Replacement trials on a minibinder against an ASCH domain-containing protein

The target is an ASCH domain-containing protein.

Target sequence: MAIHKLKIDSKYFDAVRKGFKTFEIRKNDRNFEVGDKLILQEYDREKQVCTGYELLAFVTYITNFAQKMDYVVMAIRVNRPKLNQ

Starting binder sequence: SDEEFLQEVKDLLEPTWEQLADTLKEAIKNAGKKRKKVKKHFRKFFKRTVKEQRKNLKEYLKENASKKVAKRALKEYKKIVKKGAKKAFN

Computed backbone of the complex, before any changes:
Amino acid sequence: MAIHKLKIDSKYFDAVRKGFKTFEIRKNDRNFEVGDKLILQEYDREKQVCTGYELLAFVTYITNFAQKMDYVVMAIRVNRPKLNQ
Amino acid sequence: SDEEFLQEVKDLLEPTWEQLADTLKEAIKNAGKKRKKVKKHFRKFFKRTVKEQRKNLKEYLKENASKKVAKRALKEYKKIVKKGAKKAFN
Repeated sequence: MAIHKLKIDSKYFDAVRKGFKTFEIRKNDRNFEVGDKLILQEYDREKQVCTGYELLAFVTYITNFAQKMDYVVMAIRVNRPKLNQ
Repeated sequence: SDEEFLQEVKDLLEPTWEQLADTLKEAIKNAGKKRKKVKKHFRKFFKRTVKEQRKNLKEYLKENASKKVAKRALKEYKKIVKKGAKKAFN
């Protein structure tokens, strides 16, 4: 099991938090595997800074059938929000 | 208002579905000889996504909306999913 810190656009952060976005599409430069943990760090693109809010999610499924060989589509399940995480 | 709440739910769901649908469409387009197998696989992934997302949406609506508004939101959700499926697989 590995832990990956990933920036996520504020545009999608609330959707992930609410369980409305249950997947991530990422360049597979980290060798993502089922069972890995993702620390999703909210990133404000307009201010070009992380907001300080984070979500913990788990990779539940991975497909390598994306157009680009370097990208994966991962099913994720968000953990319950934690204060100061 | 009810309309503002419904629009907020749509704003969270529509970009998410557009991203997924675009990704699946492009992957199927470029699958070559594996197109049929890839398309079948992605239909299963799509169904799994809908099942989990619908469950989470229902839980959210139960805590944050009246029964009437929740029914409207689920109706809008079905439209978004149908549009996404058409874009991804047609």

Nothing here was tested in an assay, and all structures and effects on binding are model predictions.

Trial 1 introduces V38Y in the binder's second helix, where Val38 rests against Phe65 in a target loop. Predicted affinity is essentially unchanged, and the starting design remains the current lead. Tyr38 meets the same phenylalanine, so the larger ring appears to add little to what valine supplies.

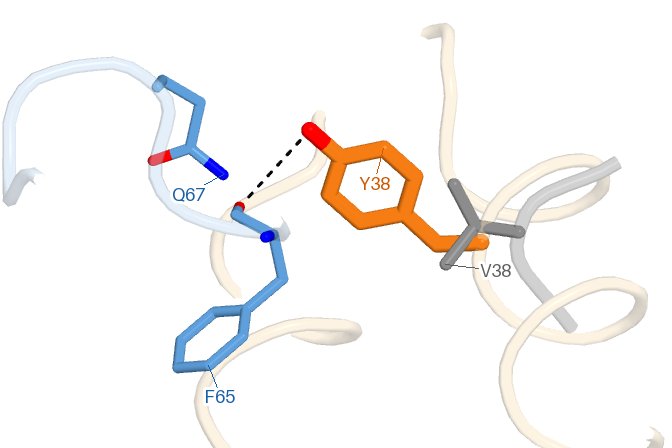
V38Y is shown near target Phe65 and Gln67, with the old side chain in gray, the new one in orange and target residues in blue. Here and below, any dashes link polar atoms that lie close in one sampled model; only those that persist from model to model count as bonds in the text.

Trial 2 makes the replacement Y60S farther along that helix, where Tyr60 lies against target Lys18 and Phe20. Predicted binding is weaker. Ser60 loses both contacts and only grazes target Leu83. A salt bridge appears between binder Glu8 and target Lys18, but it probably cannot make up for the surface the aromatic ring covered.

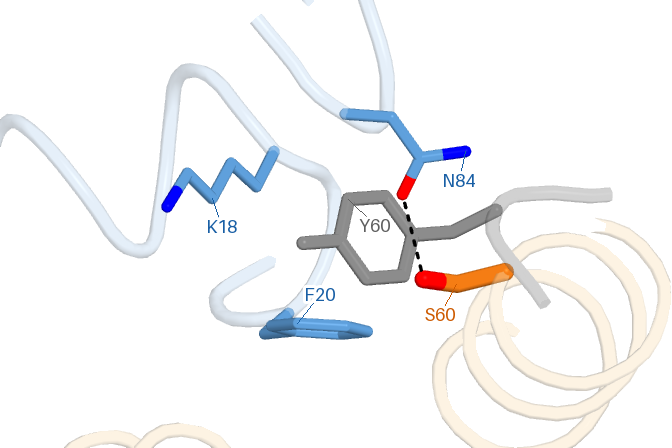
Y60S is shown with target Lys18, Phe20 and Asn84.

In trial 3, L13M changes a first-helix leucine that contacts target Phe20. The variant ranks level with the current lead and is not kept. Met13 reaches the same ring, suggesting that either nonpolar side chain can serve here.

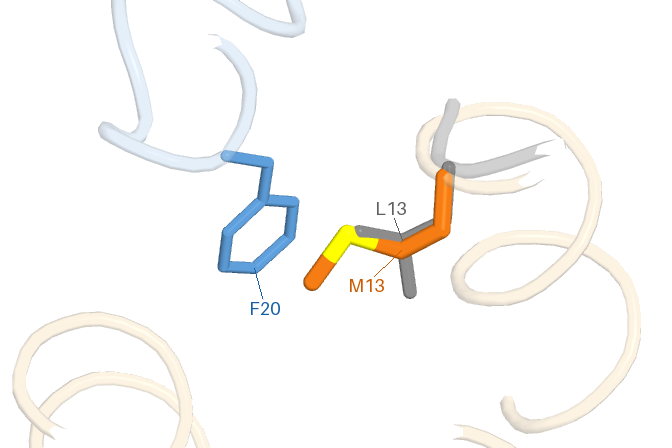
L13M is shown beside target Phe20.

Trial 4 tests P15L in the first helix, where Pro15 makes only marginal contact with target Tyr12. Predicted affinity rises, and the variant becomes the current lead. Leu15 settles against Lys11 and Tyr12 on a target helix, and binder Val9 now meets target Phe20. Leucine likely covers more of the tyrosine ring and the lysine's hydrocarbon stem. Removing proline, which cannot donate a backbone hydrogen bond, may also steady the binder helix.

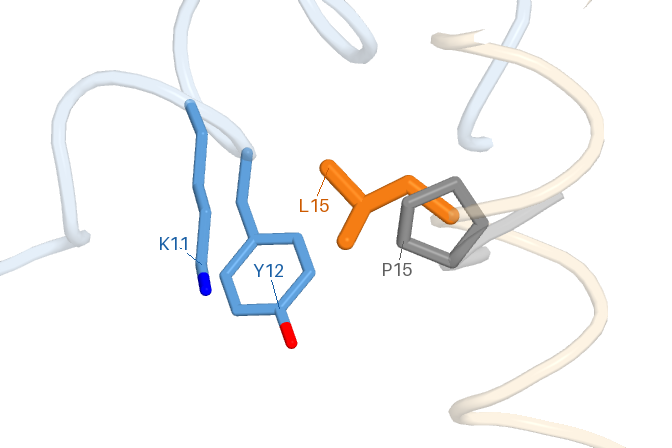
P15L is shown with target Lys11 and Tyr12.

Trial 5 applies T23F+N30Q to the first helix. Binder Thr23 contacts target Ile25, while binder Asn30 scarcely reaches target Lys68. The pair is expected to enhance affinity, and both replacements are carried forward. The binder's new Phe23 spans target Ile25, Ala66, Met69, Tyr71 and Val73, and its Gln30 meets target Met69. Covering this largely nonpolar patch with a ring is a plausible source of the gain, although this trial alone cannot separate the two replacements.

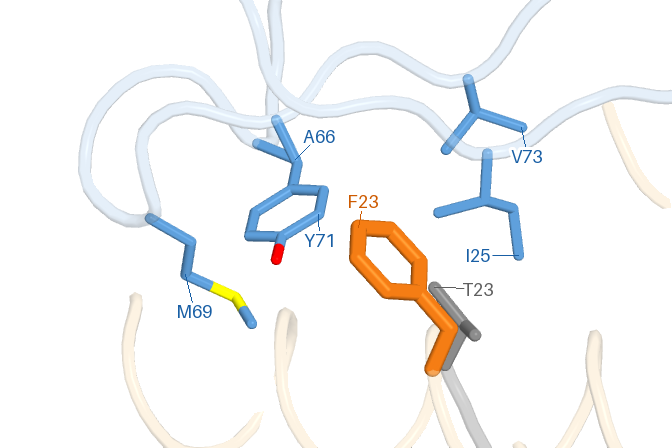
T23F is shown among target Ile25, Ala66, Met69, Tyr71 and Val73.

Trial 6 introduces Q53S in the second helix. Binder Gln53 leans on target Phe20 and hydrogen-bonds to its backbone. The variant is predicted to bind better and becomes the current lead. Ser53 keeps the hydrogen bond and gives up the packing, so added contact does not explain the result. A small side chain may simply fit more easily beside this target loop.

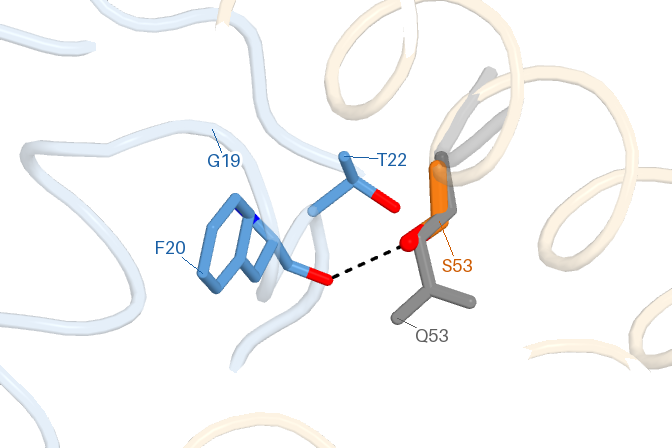
Q53S is shown next to target Gly19, Phe20 and Thr22.

Trial 7 combines Q19E+Q30N in the first helix. Binder Gln19 touches target Tyr12 and Ile25 and hydrogen-bonds to target Lys21, while binder Gln30 contacts target Met69. Predicted binding is about the same, and neither replacement is kept. Glu19 forms a salt bridge with target Lys21 and lies against target Tyr12 and Phe23, and Asn30 preserves the methionine contact. The cost of stripping water from a charged group may offset the salt bridge.

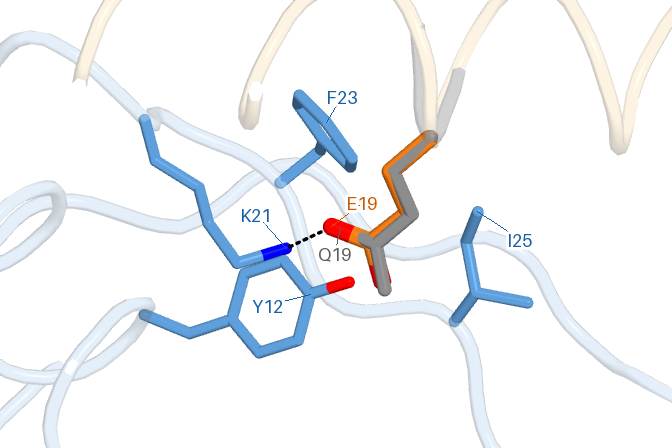
Q19E is shown with target Tyr12, Lys21, Phe23 and Ile25.

In trial 8, L12I alters a first-helix leucine that sits against target Asp14, Lys18 and Phe20. Predicted affinity holds steady, leaving the current lead in place. Ile12 trades target Asp14 for Ala15 and retains the other partners, so the two isomers probably cover this surface comparably.

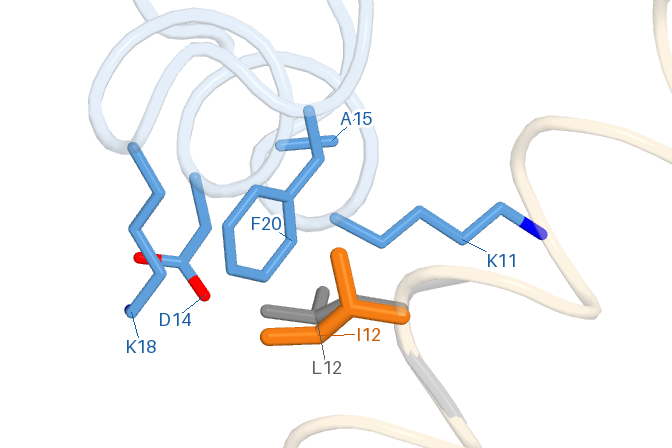
L12I is shown with target Lys11, Asp14, Ala15, Lys18 and Phe20.

Trial 9 changes both helices with T16M+R48H. Binder Thr16 rests on target Lys21 and Phe23, and binder Arg48 brushes target Thr60 and Tyr61. The variant ranks worse. Met16 adds target Phe20 to the threonine's partners, His48 only skims target Ala75, and binder Gln19 loses target Ile25. The longer methionine might disturb its neighbors, but the loss cannot be assigned to either replacement alone.

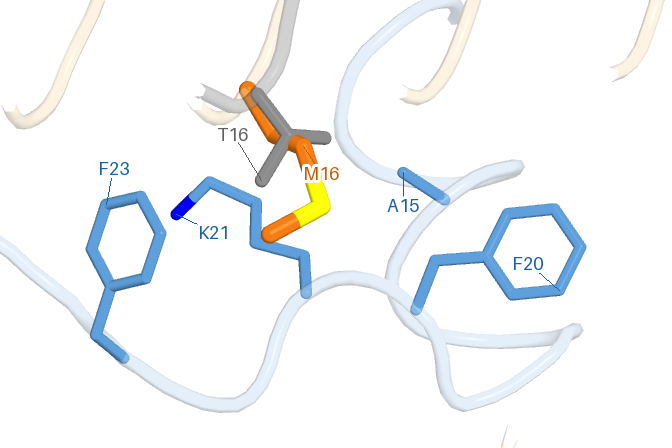
T16M is shown with target Ala15, Phe20, Lys21 and Phe23.

Trial 10 tests L20M in the first helix, where Leu20 contacts Phe23 on a target strand. No clear change in affinity is predicted, and leucine stays. Met20 lies on the same ring and presumably offers similar hydrophobic coverage.

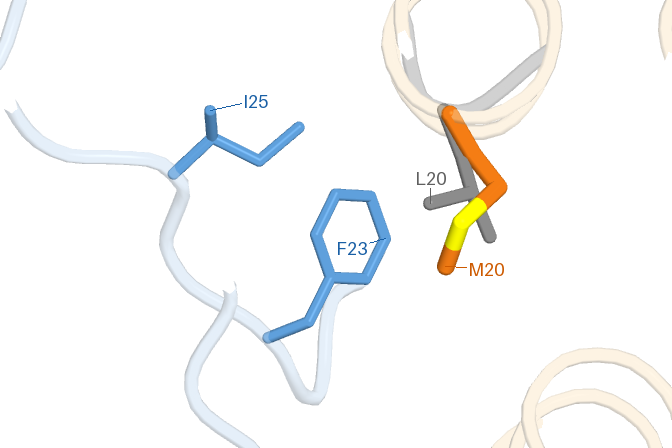
L20M is shown beside target Phe23 and Ile25.

Trial 11 makes the replacement F23L, at the binder phenylalanine that contacts target Ile25, Ala66, Met69, Tyr71 and Val73. Predicted affinity falls. Of these target residues, Leu23 reaches only Ile25 and Val73, and binder Glu26 also loses its contact with target Met69. This single replacement shows that the phenylalanine matters in the model, probably because the patch is too broad for a smaller nonpolar side chain.

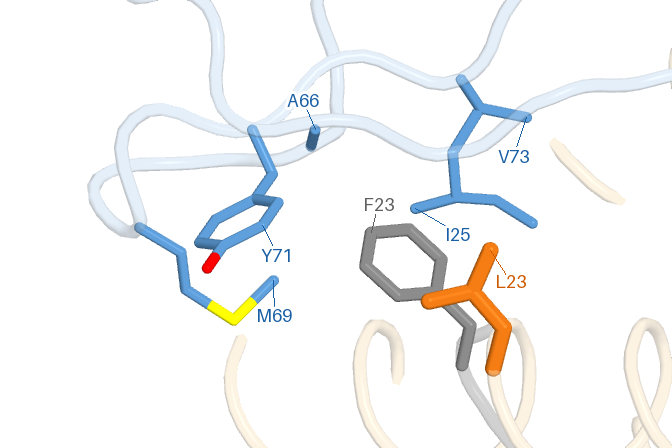
F23L is shown among target Ile25, Ala66, Met69, Tyr71 and Val73.

Trial 12 applies L15P+F23T. Binder Leu15 lies against target Lys11 and Tyr12, and binder Phe23 occupies the patch around target Ile25. The variant is predicted to bind worse. Pro15 hardly reaches target Tyr12, and Thr23 keeps only target Ile25. Contacts from binder Val9 to target Phe20 and from binder Gln30 to target Met69 also disappear. Reduced nonpolar packing along the first helix is the likely cause, though the share of each replacement is unresolved.

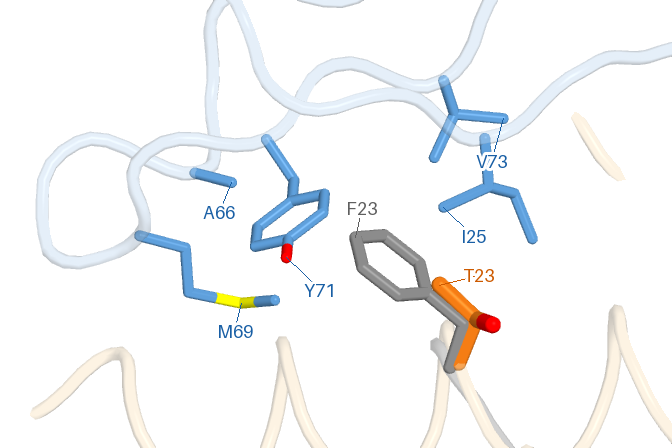
F23T is shown with target Ile25, Ala66, Met69, Tyr71 and Val73.

Trial 13 introduces L12Q+S53A. Binder Leu12 contacts target Asp14, Lys18 and Phe20, and binder Ser53 hydrogen-bonds to the backbone of target Phe20. The variant ranks about equal to the current lead and is not adopted. Gln12 exchanges the packing for a hydrogen bond to target Lys18, while Ala53 loses the backbone bond and only grazes the target loop. Small size may matter more than hydrogen bonding at binder position 53, although the two replacements could be offsetting each other.

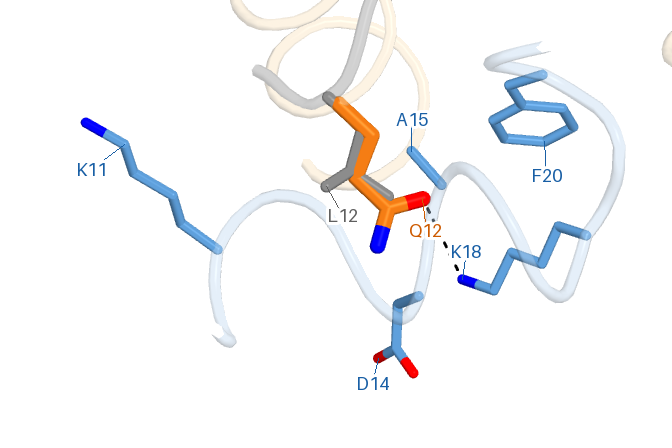
L12Q is shown with target Lys11, Asp14, Ala15, Lys18 and Phe20.

In trial 14, A31S changes a first-helix alanine in glancing contact with target Lys68. Predicted binding is effectively unaltered, and alanine is retained. Ser31 is just as peripheral, and its hydroxyl appears to find no partner on the target.

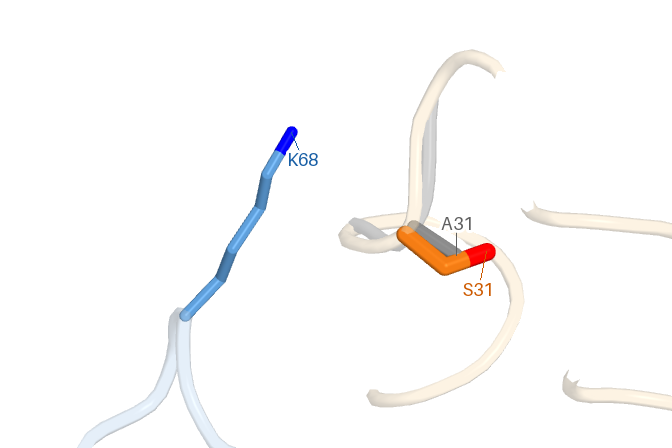
A31S is shown near target Lys68.

Trial 15 tests E26D in the first helix, where Glu26 lies alongside target Met69. Expected affinity stays about the same, as does the choice of lead. Asp26 keeps both the charge and the contact, suggesting that the extra methylene of glutamate is dispensable.

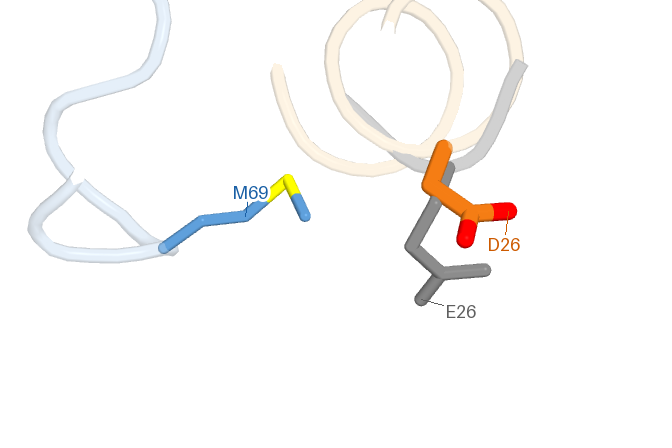
E26D is shown beside target Met69.

Trial 16 makes Q30N alone, at the binder glutamine that touches target Met69. The two designs rank alike, and glutamine stays. Asn30 also reaches the methionine. Since asparagine is the starting residue, this points to T23F as the main source of the predicted gain in trial 5.

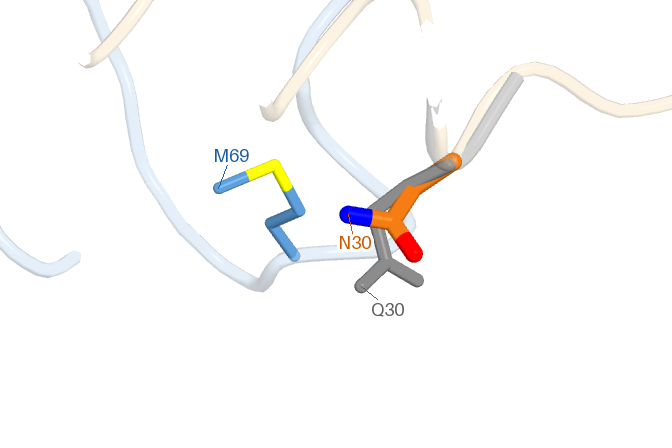
Q30N is shown beside target Met69.

In trial 17, E26I puts a branched nonpolar residue in place of the binder glutamate next to target Met69. Predicted affinity scarcely moves, and the replacement is not kept. Ile26 makes the same contact, so the negative charge seems unnecessary here and added hydrophobicity brings no evident benefit.

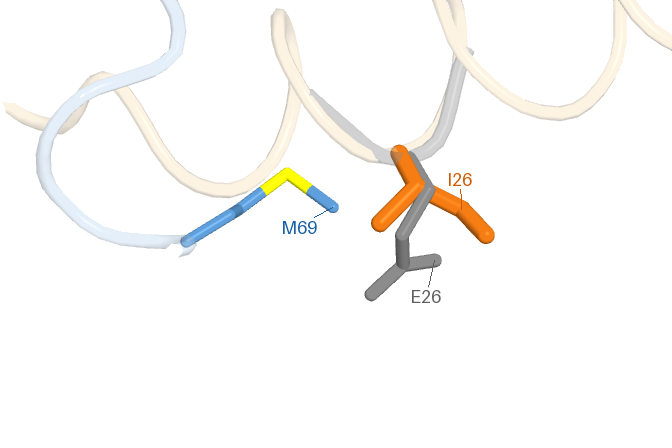
E26I is shown with target Met69.

Trial 18 introduces R48K in the second helix, where Arg48 lightly brushes target Thr60 and Tyr61. The variant is predicted to bind about as well as the current lead, which is retained. Lys48 preserves the positive charge and a faint contact with target Tyr61, consistent with a conservative change at the edge of the interface.

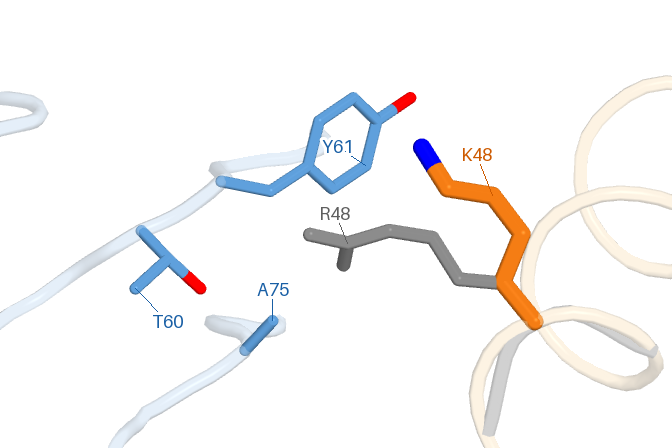
R48K is shown with target Thr60, Tyr61 and Ala75.

Trial 19 tests Q30M at the binder glutamine lying against target Met69. Predicted binding is comparable, and the current lead stands. Met30 contacts the same residue. With asparagine, glutamine and methionine all ranking alike, this position appears to have little preference for polar or nonpolar chemistry.

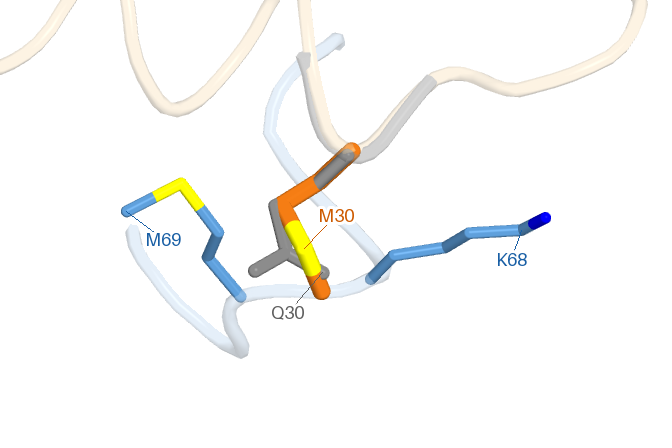
Q30M is shown with target Lys68 and Met69.

The best design of the series carries P15L+T23F+N30Q+Q53S. It ranks far better than the starting design, and its interface is predicted with confidence.

Final binder sequence: SDEEFLQEVKDLLELTWEQLADFLKEAIKQAGKKRKKVKKHFRKFFKRTVKESRKNLKEYLKENASKKVAKRALKEYKKIVKKGAKKAFN

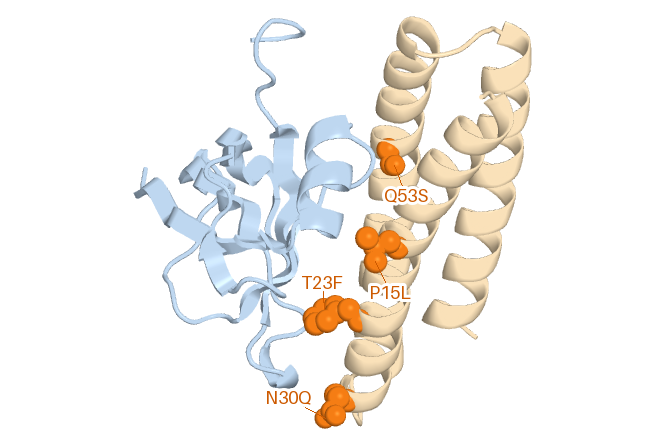
The whole final complex is shown with the target in pale blue, the binder in pale orange and the side chains that differ from the start as orange spheres.

Against this target, the predictions favor a binder whose two helices cover several nonpolar surfaces. Target Phe20 is surrounded by binder Val9, Leu12, Leu13, Leu57 and Tyr60, and target Phe23 is covered by binder Thr16 and Leu20. Binder Val38, His41, Phe42 and Phe45 lie across target Tyr61, Thr63, Phe65 and Val73, although of this binder group only Val38 is varied. The clearest preferences in the binder are phenylalanine at position 23 for the patch around target Ile25 and Tyr71, leucine at 15 against target Lys11 and Tyr12, a large side chain such as tyrosine at 60, and a small one such as serine at 53 beside the target backbone.

The predictions disfavor proline at binder position 15, leucine or threonine at 23, glutamine at 53, serine at 60, and the combination T16M+R48H. They are largely indifferent to the single replacements tried at binder positions 12, 13, 20, 26, 30, 31, 38 and 48, where the new side chain meets much the same target surface as the old one.